The target was the DUF6894 family protein from Aureimonas sp. SK2, possibly just one domain of it.

Target sequence (residues cited without a prefix): MPRFFFHLFDGSEVVSDPEGMELAGLCEAKTEARADCRGFAVEELRSGRPFPIWSAVEICDGDGRVVHREWCRSLIPMTPIDHLRDPVAAEDAQRQAARGSRPGAGS

Starting antibody Fv (heavy chain H: and light chain L:, each numbered sequentially): VH: EVQLVESGGGLVQPKGSLKLSCAASGFTFSDYIMNWVRQAPGKGLEWVARIDTKKNKYVTYYADSVKDRFTISRDDSQSMLYLQMNNLKTEDTAMYYCVRGGKSYWGQGTSVTVSS VL: DIQMTQSPASLSASVGETVTITCRASGNIDVMLAWFQQKQGKSPQLLVYNAFTLGDGVPSRFSGSGSGTQYSLKINSLQPEDFGSYYCQHISVFSHTFGGGTKLEIK

Predicted structure:
């Protein structure tokens, strides 16, 4: 299985992931990156800092290529009015918001 | 208050060596990524090197212009950052700044002059 | 490596004017950009990180904008203490590239 690395951009620095994780593919890596974003956002809020709308997890492959950036702002529903008009979108947003994990980044 | 104090600069001949130091205080040094940034006289800023924390295995990165000649290191027990500079060139003449990651704090710099 | 091209290289302006400094990246940097101010004879100071977020104690007359490859720093109503040099920086896991700088001088 390919190995993916999850580097945190915290707005002023990049915190490297030295170990990475073996995952079946990019879809699974995006799921992990979203969980890392959630964990980081929770820690920022718990510490009294603003939601990190401009922080991201960079997913790198084993060759050092950045294959995806998962922005922490993607955890926030983008169109609340459209969300209320479209029950399917509301279910998707609720389901994604229910996924959580511990923060993997320092600071 | 956060303080970063560089030292070890001076005049050195081409192909010589010099080791810069940075003494850190006012924060938990071991928690922060540390950088060296330089500025040639009358020129802009050039990032030189970065070293991660122990949690991230002290991973290092270097600018292409200094790779294989410079070595960044740290001593977390003494809150010290180092830059070992070997095979120095006149192009390495600059003010060298110690820079803390995460909302960047900069030292006052130490001057390195490479001249025959 | 991503190259950062900053313009103009120098700029003359009067107190009270509004100025804009531009930084262009050779590839998409997804707002992973900071701005620094360096006054004559002093160390650089952080102004903006995440392309948009003001550093601690930075006056609100400073603002950052941009996306993709093009970013700007705007200074509304220049004050005497704003003259000096300004640098953008791209932040990545592999490198931290600075722009060439903009010297802002009093007219």
């Amino acid at each position: 299985m390919p190995r993916f690395f999850f580097h945190l951009f915290d707005g002023s620095e990049v915190v490297s992931d030295p170990e990475g994780m073996e995952l079946a593919g990019l879809c699974e890596a995006k799921t992990e990156a979203r969980a890392d974003c959630r964990g980081f956002a929770v820690e920022e809020l718990r510490s009294g800092r603003p939601f990190p709308i401009w922080s991201a997890v960079e997913i790198c492959d084993g060759d050092g290529r950045v294959v995806h950036r998962e922005w922490c702002r993607s955890l926030i529903p983008m169109t609340p009015i459209d969300h209320l008009r479209d029950p399917v979108a509301a279910e998707d947003a609720q389901r994604q918001a229910a996924r959580g994990s511990r923060p993997g980044a320092g600071s | 208050e956060v303080q970063l104090v560089e030292s070890g600069g001076g005049l050195v001949q081409p192909k010589g060596s010099l080791k810069l130091s940075c003494a850190a205080s006012g924060f938990t040094f071991s928690d922060y990524i540390m950088n060296w940034v330089r500025q040639a006289p009358g020129k802009g800023l050039e990032w030189v090197a970065r070293i991660d924390t122990k949690k991230n295995k002290y991973v290092t990165y270097y600018a292409d212009s200094v790779k294989d000649r410079f070595t960044i290191s740290r001593d977390d027990s003494q809150s010290m950052l180092y830059l070992q500079m070997n095979n120095l060139k006149t192009e390495d003449t600059a003010m060298y700044y110690c820079v803390r990651g995460g909302k960047s704090y900069w030292g006052q710099g130490t001057s390195v002059t490479v001249s025959s | 490596d991503i190259q950062m091209t900053q313009s103009p290289a120098s700029l003359s302006a009067s107190v009270g004017e509004t100025v804009t400094i531009t930084c262009r990246a050779s590839g998409n940097i997804d707002v992973m950009l900071a701005w620094f101010q360096q006054k004559q004879g002093k160390s650089p100071q952080l102004l903006v990180y995440n392309a948009f977020t003001l550093g601690d104690g930075v006056p609100s007359r400073f603002s950052g904008s941009g996306s993709g490859t093009q970013y700007s720093l705007k200074i509304n109503s220049l004050q005497p203490e704003d003259f000096g040099s300004y640098y953008c920086q791209h932040i990545s896991v592999f490198s931290h590239t600075f722009g060439g700088g903009t010297k802002l001088e009093i007219k």

All structures and binding outcomes here were computed predictions, and none was measured.

The first candidate changed L:phenylalanine 52 to asparagine in CDR-L2, where the ring had rested against the target's Trp54. It was expected to be a much weaker binder than its parent, the starting design, which was kept. The model could not place it reliably on the target. A small polar amide was probably a poor substitute for a broad, nonpolar ring beside a tryptophan.

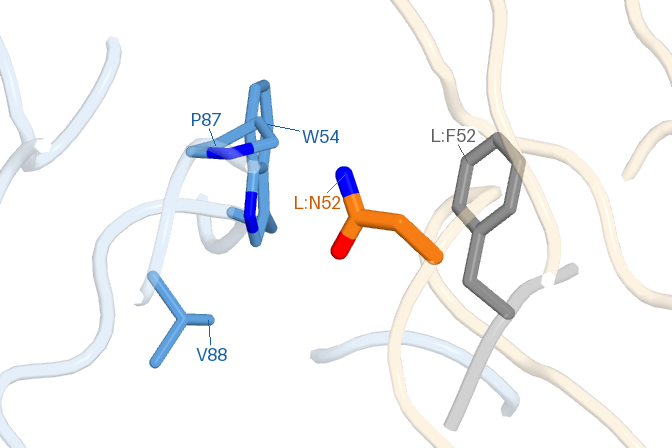
The mutation of L:phenylalanine 52 to asparagine is shown near Trp54, Pro87 and Val88, with the old side chain gray, the new one orange and target residues blue. In every panel, a dashed line is a polar contact in that particular model; the text goes by what most predictions agree on, which may be fewer bonds.

The next candidate combined L:leucine 33 to tryptophan in CDR-L1 with L:isoleucine 91 to tyrosine and L:serine 92 to valine in CDR-L3. L:Ile91 had packed against Phe9, Ser12 and Glu13, L:Ser92 had grazed Val14, and L:Leu33 had made no consistent target contact. The result was a large predicted loss, and the parent stayed. No dependable binding arrangement emerged. The bulky aromatics may have crowded the interface or the antibody itself, but no single mutation could be blamed.

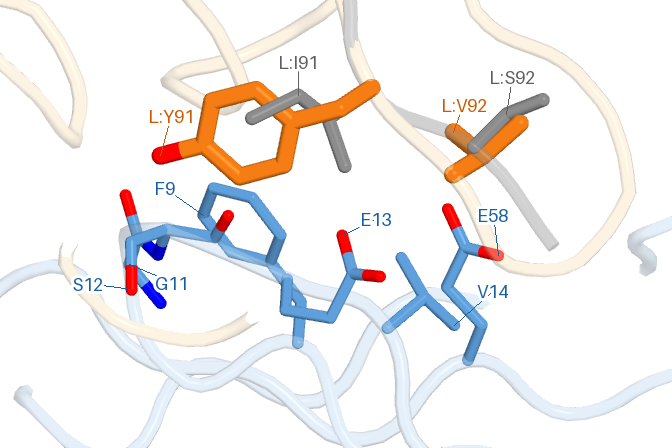
The mutations of L:isoleucine 91 to tyrosine and L:serine 92 to valine are overlaid on the parent's pose near Phe9, Ser12, Glu13 and Val14.

Another candidate changed H:asparagine 56 to glutamine in CDR-H2, L:leucine 33 to isoleucine and L:serine 92 to asparagine. H:Asn56 had lain against Pro18, while the two light-chain residues had little or no hold on the target. This combination scored above the parent and replaced it.

The antibody shifted on the target. H:Gln56 now packed against Val15, L:Asn92 brushed Phe9 and Val14, and L:Ile33 stayed out of steady contact. Elsewhere, H:Lys103 gained a salt bridge to Asp10 and L:Ile91 reached Val14. The hydrogen bonds from H:Asn35 to Glu13 and from H:Asp52 to the Ser16 backbone disappeared, as did the packing of L:Val31 on Trp54. Glutamine's extra reach may have helped, but the credit belonged to the mutations as a group.

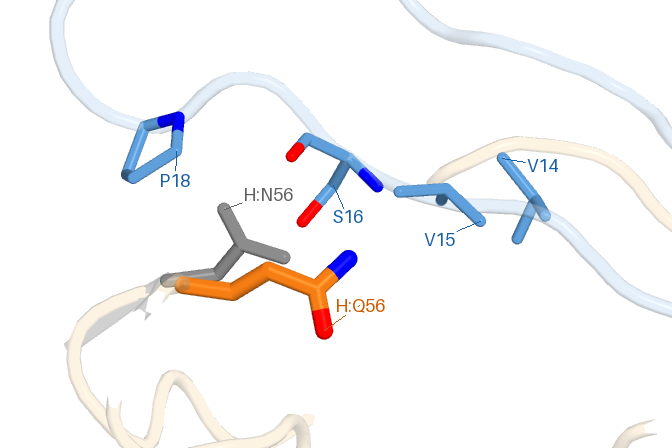
The mutation of H:asparagine 56 to glutamine is shown near Val15, Ser16 and Pro18, with the old binder overlaid on the new pose.

In CDR-H3, a candidate changed H:glycine 101 to arginine, at a position that had only skimmed Glu13. Predicted binding fell far below that of the parent, which was retained. The model found no convincing pose. Although arginine can pair with glutamate, there may have been no room for it, or the loop may have needed a backbone shape that glycine adopts most easily.

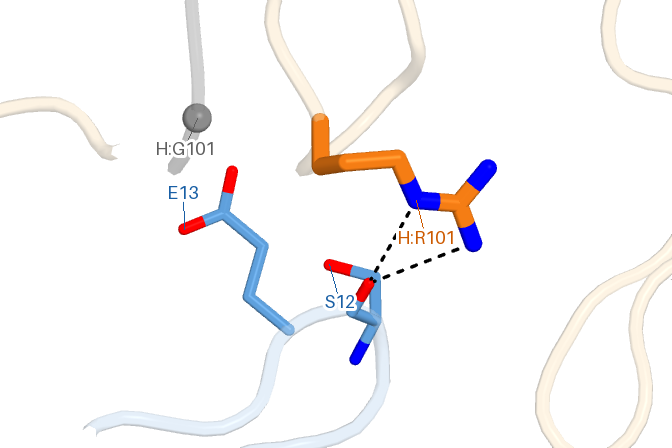
The mutation of H:glycine 101 to arginine is shown beside Ser12 and Glu13.

L:isoleucine 91 to methionine came next, replacing a side chain that sat against Ser12 and Val14. This candidate was expected to be a weaker binder and was set aside. Methionine kept Ser12 but touched Glu13 in place of Val14. The compact, branched isoleucine probably fitted this strand better than a flexible chain did, even though both were hydrophobic.

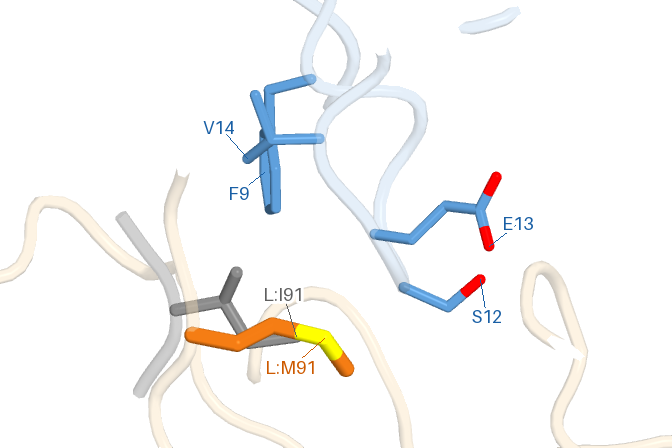
The mutation of L:isoleucine 91 to methionine is shown among Phe9, Ser12, Glu13 and Val14.

Back in CDR-L2, L:threonine 53 to isoleucine altered a residue that had made only glancing contact with Trp54. The candidate scored about level with the parent and was not adopted. Both L:Ile53 and L:Val31 now packed against Trp54, while the salt bridge from H:Lys103 to Asp10 was lost. These changes may have offset each other, so added hydrophobic contact brought no clear benefit.

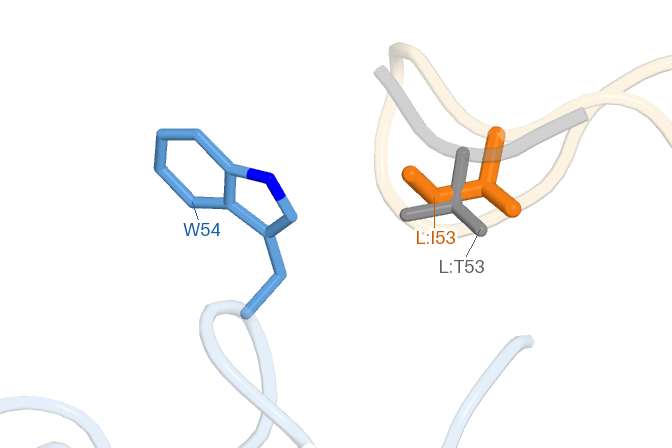
The mutation of L:threonine 53 to isoleucine is shown beside Trp54.

The following candidate changed L:phenylalanine 52 to leucine, again replacing the ring that met Trp54. A predicted loss left the parent in place. Leucine still packed against the tryptophan, and L:Val31 joined it, so the contacts alone did not explain the decline. Together with the asparagine result, it suggested that a flat aromatic face mattered here beyond simple hydrophobicity.

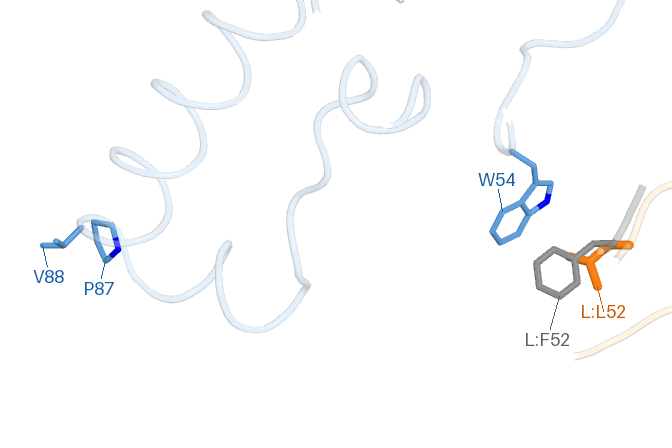
The mutation of L:phenylalanine 52 to leucine is shown near Trp54, Pro87 and Val88.

One candidate then brought together L:methionine 32 to proline in CDR-L1, L:phenylalanine 52 to asparagine and L:asparagine 92 to arginine. L:Met32 had packed against Phe9 and Arg69, L:Phe52 against Trp54, and L:Asn92 only faintly against Phe9 and Val14. It scored far below the parent and was dropped. Its position on the target was uncertain. Asparagine at L:52 had already fared poorly alone, and proline may also have distorted CDR-L1, but their shares could not be separated.

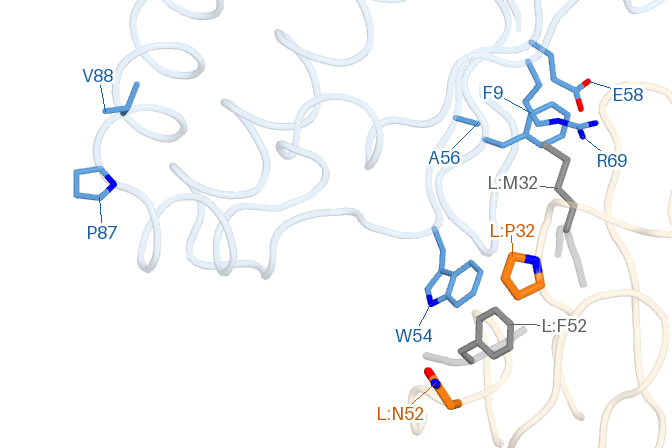
The mutations of L:methionine 32 to proline and L:phenylalanine 52 to asparagine are shown near Phe9, Trp54, Glu58 and Arg69.

The next set comprised H:lysine 57 to tyrosine and H:valine 59 to phenylalanine in CDR-H2, plus L:phenylalanine 52 to tyrosine. H:Lys57 had lain along Pro18 and Glu19, forming a salt bridge with the latter. H:Val59 had also touched Pro18, and L:Phe52 had touched Trp54. A much weaker binder was predicted, so the parent stood. No reliable complex was modelled. Removing the charge pair and crowding Pro18 were plausible causes, and tyrosine at L:52 could not be judged separately.

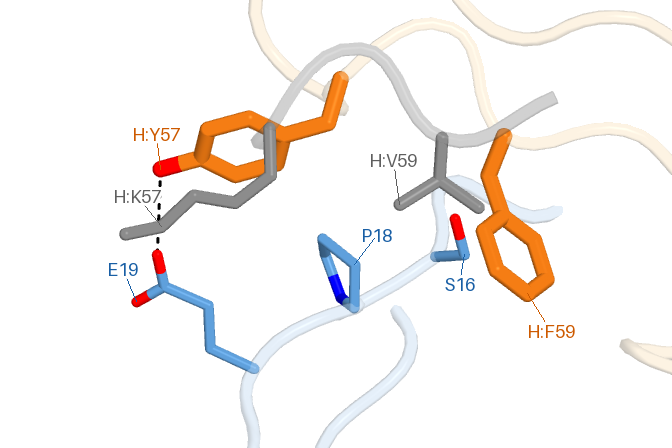
The mutations of H:lysine 57 to tyrosine and H:valine 59 to phenylalanine are shown near Ser16, Pro18 and Glu19.

H:glycine 101 to asparagine revisited the position at the edge of Glu13. This candidate scored below the parent and was not kept. Its pose was again unresolved. Since a modest neutral side chain and a long charged one had both fared worse, glycine's small size or backbone freedom seemed the likeliest requirement.

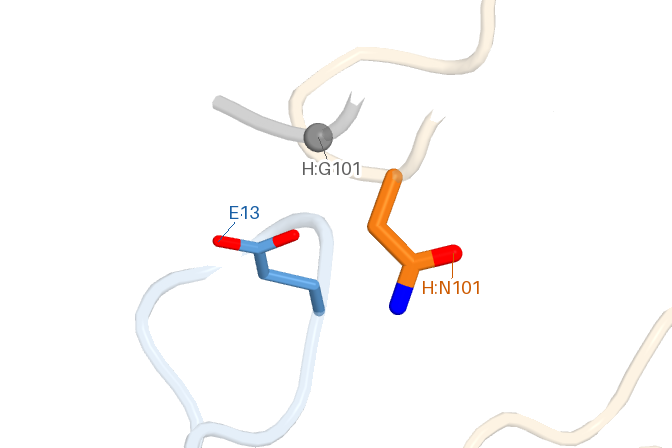
The mutation of H:glycine 101 to asparagine is shown beside Glu13.

In CDR-H2, H:aspartate 52 to glutamate lengthened a residue that had hydrogen-bonded to Ser16. The predicted gain was large, and this candidate became the parent. H:Glu52 bonded to both the side chain and the backbone of Ser16 and packed against it. H:Tyr61 also closed on Ser16, H:Asn35 recovered its bond to Glu13, and the H:Gly102 backbone bonded to Ser12, although H:Lys103 let go of Asp10. One extra methylene apparently let the same charged group reach its partner more comfortably, helping the heavy chain settle along this stretch.

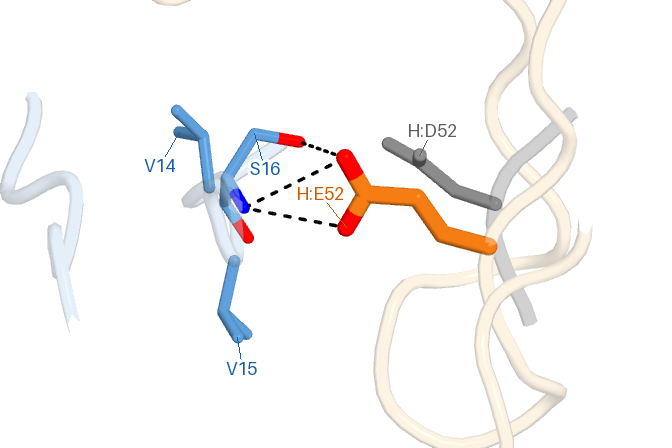
The mutation of H:aspartate 52 to glutamate is shown near Val14, Val15 and Ser16.

On this parent, L:phenylalanine 52 to asparagine once more removed the ring lying against Trp54. The candidate was expected to bind more weakly and was not carried forward. This time asparagine hydrogen-bonded to Trp54 and the pose shifted. L:Val31 reached Trp54 and the H:Gly102 backbone bonded to Glu13, but H:Asn35 lost Glu13, and H:Lys103 lost both its salt bridge to Glu13 and its bond to the Ser12 backbone. The new polar contacts apparently could not repay the missing aromatic packing and the disturbance to the heavy chain.

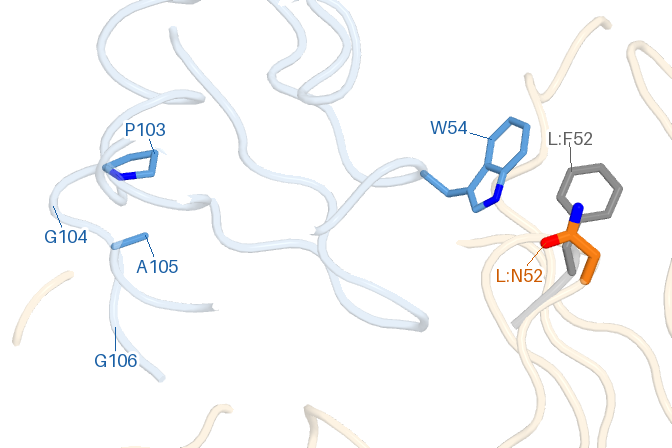
The mutation of L:phenylalanine 52 to asparagine is shown near Trp54 and the target segment from Pro103 to Gly106.

A further candidate combined H:arginine 50 to isoleucine in CDR-H2, L:aspartate 30 to phenylalanine in CDR-L1 and L:tyrosine 49 to valine in the framework. H:Arg50 had lightly touched Glu13, Val14 and Ser16. L:Asp30 had packed against Arg69 and Trp71 and formed a salt bridge with Arg69, while L:Tyr49 had covered Gly11 and Ser12. The model predicted a large loss, and the parent remained. It gave no trustworthy pose. Stripping charges from a polar interface and shrinking the tyrosine could each have contributed.

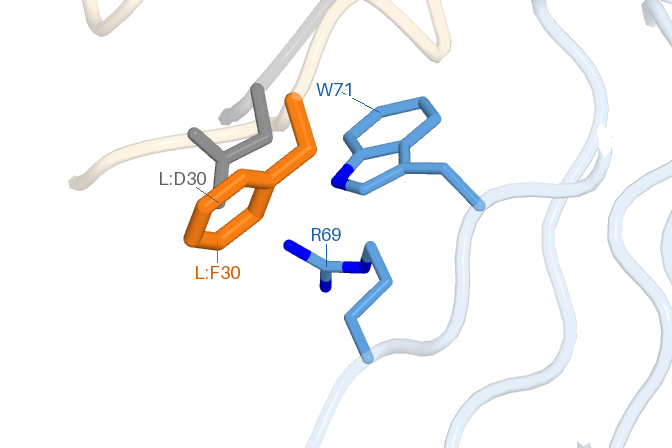
The mutation of L:aspartate 30 to phenylalanine is overlaid on the parent's pose beside Arg69 and Trp71.

L:methionine 32 to lysine replaced a side chain that had packed against Phe9 and Trp71 in this parent. The candidate was expected to be a stronger binder and took over as parent. L:Lys32 packed against Phe9, Glu58 and Arg69 and formed a salt bridge with Glu58. Its hydrocarbon stem probably stood in for methionine while its charged tip added a partner.

There were costs, since the lysine lay near the positive Arg69 and L:Ile91 lost contact with Phe9. L:Asp30 also came close to the negative Glu58 and traded its Arg69 salt bridge for a backbone hydrogen bond. The new charge pair seemed to outweigh these.

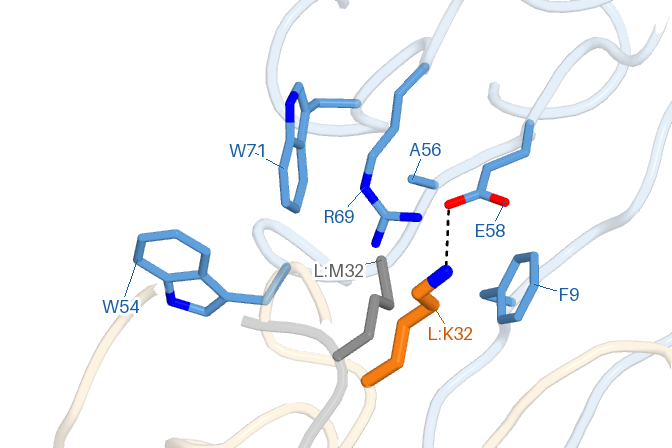
The mutation of L:methionine 32 to lysine is shown among Phe9, Trp54, Glu58, Arg69 and Trp71.

Nearby, L:aspartate 30 to histidine changed the residue that packed against Arg69, made a backbone hydrogen bond with it and sat close to Glu58. This candidate scored far below the parent and was discarded. The model could not settle on a pose. Removing an apparent repulsion with Glu58 had not helped, perhaps because aspartate balanced the positive charges of Arg69 and L:Lys32, or because a ring fitted poorly.

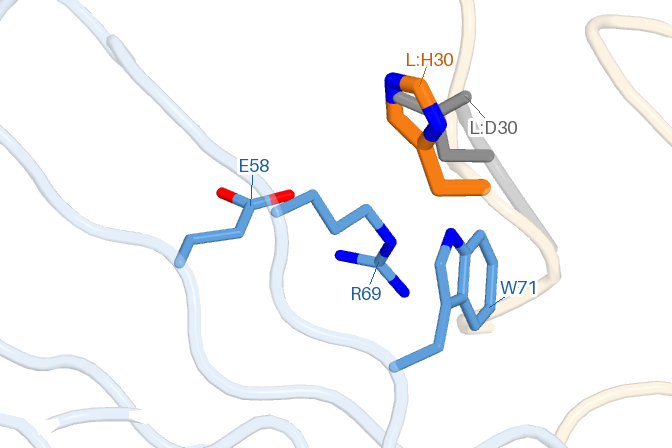
The mutation of L:aspartate 30 to histidine is overlaid on the parent's pose near Glu58, Arg69 and Trp71.

The best design overall was therefore the candidate that introduced L:Lys32, which also carried H:Glu52, H:Gln56, L:Ile33 and L:Asn92. It was expected to be a far stronger binder than the starting antibody, and its interface was modelled with confidence.

Final sequence: VH: EVQLVESGGGLVQPKGSLKLSCAASGFTFSDYIMNWVRQAPGKGLEWVARIETKKQKYVTYYADSVKDRFTISRDDSQSMLYLQMNNLKTEDTAMYYCVRGGKSYWGQGTSVTVSS VL: DIQMTQSPASLSASVGETVTITCRASGNIDVKIAWFQQKQGKSPQLLVYNAFTLGDGVPSRFSGSGSGTQYSLKINSLQPEDFGSYYCQHINVFSHTFGGGTKLEIK

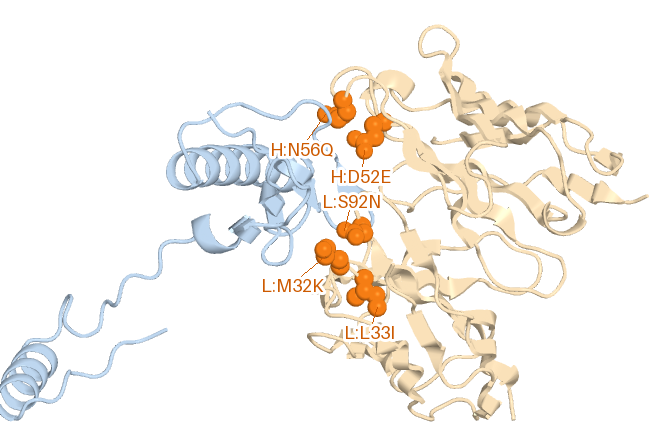
The whole final complex is shown with the target pale blue, the binder pale orange and the side chains that differ from the start as orange spheres.

The predictions favored a binder that followed the target from Gly11 to Glu19 with well-placed polar groups. Glutamate at H:52 suited Ser16, supported by H:Tyr61. H:Asn35, H:Arg50 and H:Lys103 surrounded Glu13, and H:Lys57 paired with Glu19. Packing came from H:Ile33 and H:Gln56 at Val15, L:Tyr49 over Gly11 and Ser12, and a branched isoleucine at L:91 along Ser12 to Val14. On the neighboring surface, the predictions preferred phenylalanine at L:52 against Trp54, lysine at L:32 to lie across Phe9 and reach Glu58, and aspartate at L:30 beside Arg69.

They disfavored replacing glycine at H:101, giving up the ring at L:52, and putting methionine at L:91 or histidine at L:30. Combinations that introduced bulky aromatics also fared badly. The clearest predicted gains came from mutations that preserved an existing contact while giving a charged group the reach to meet its partner.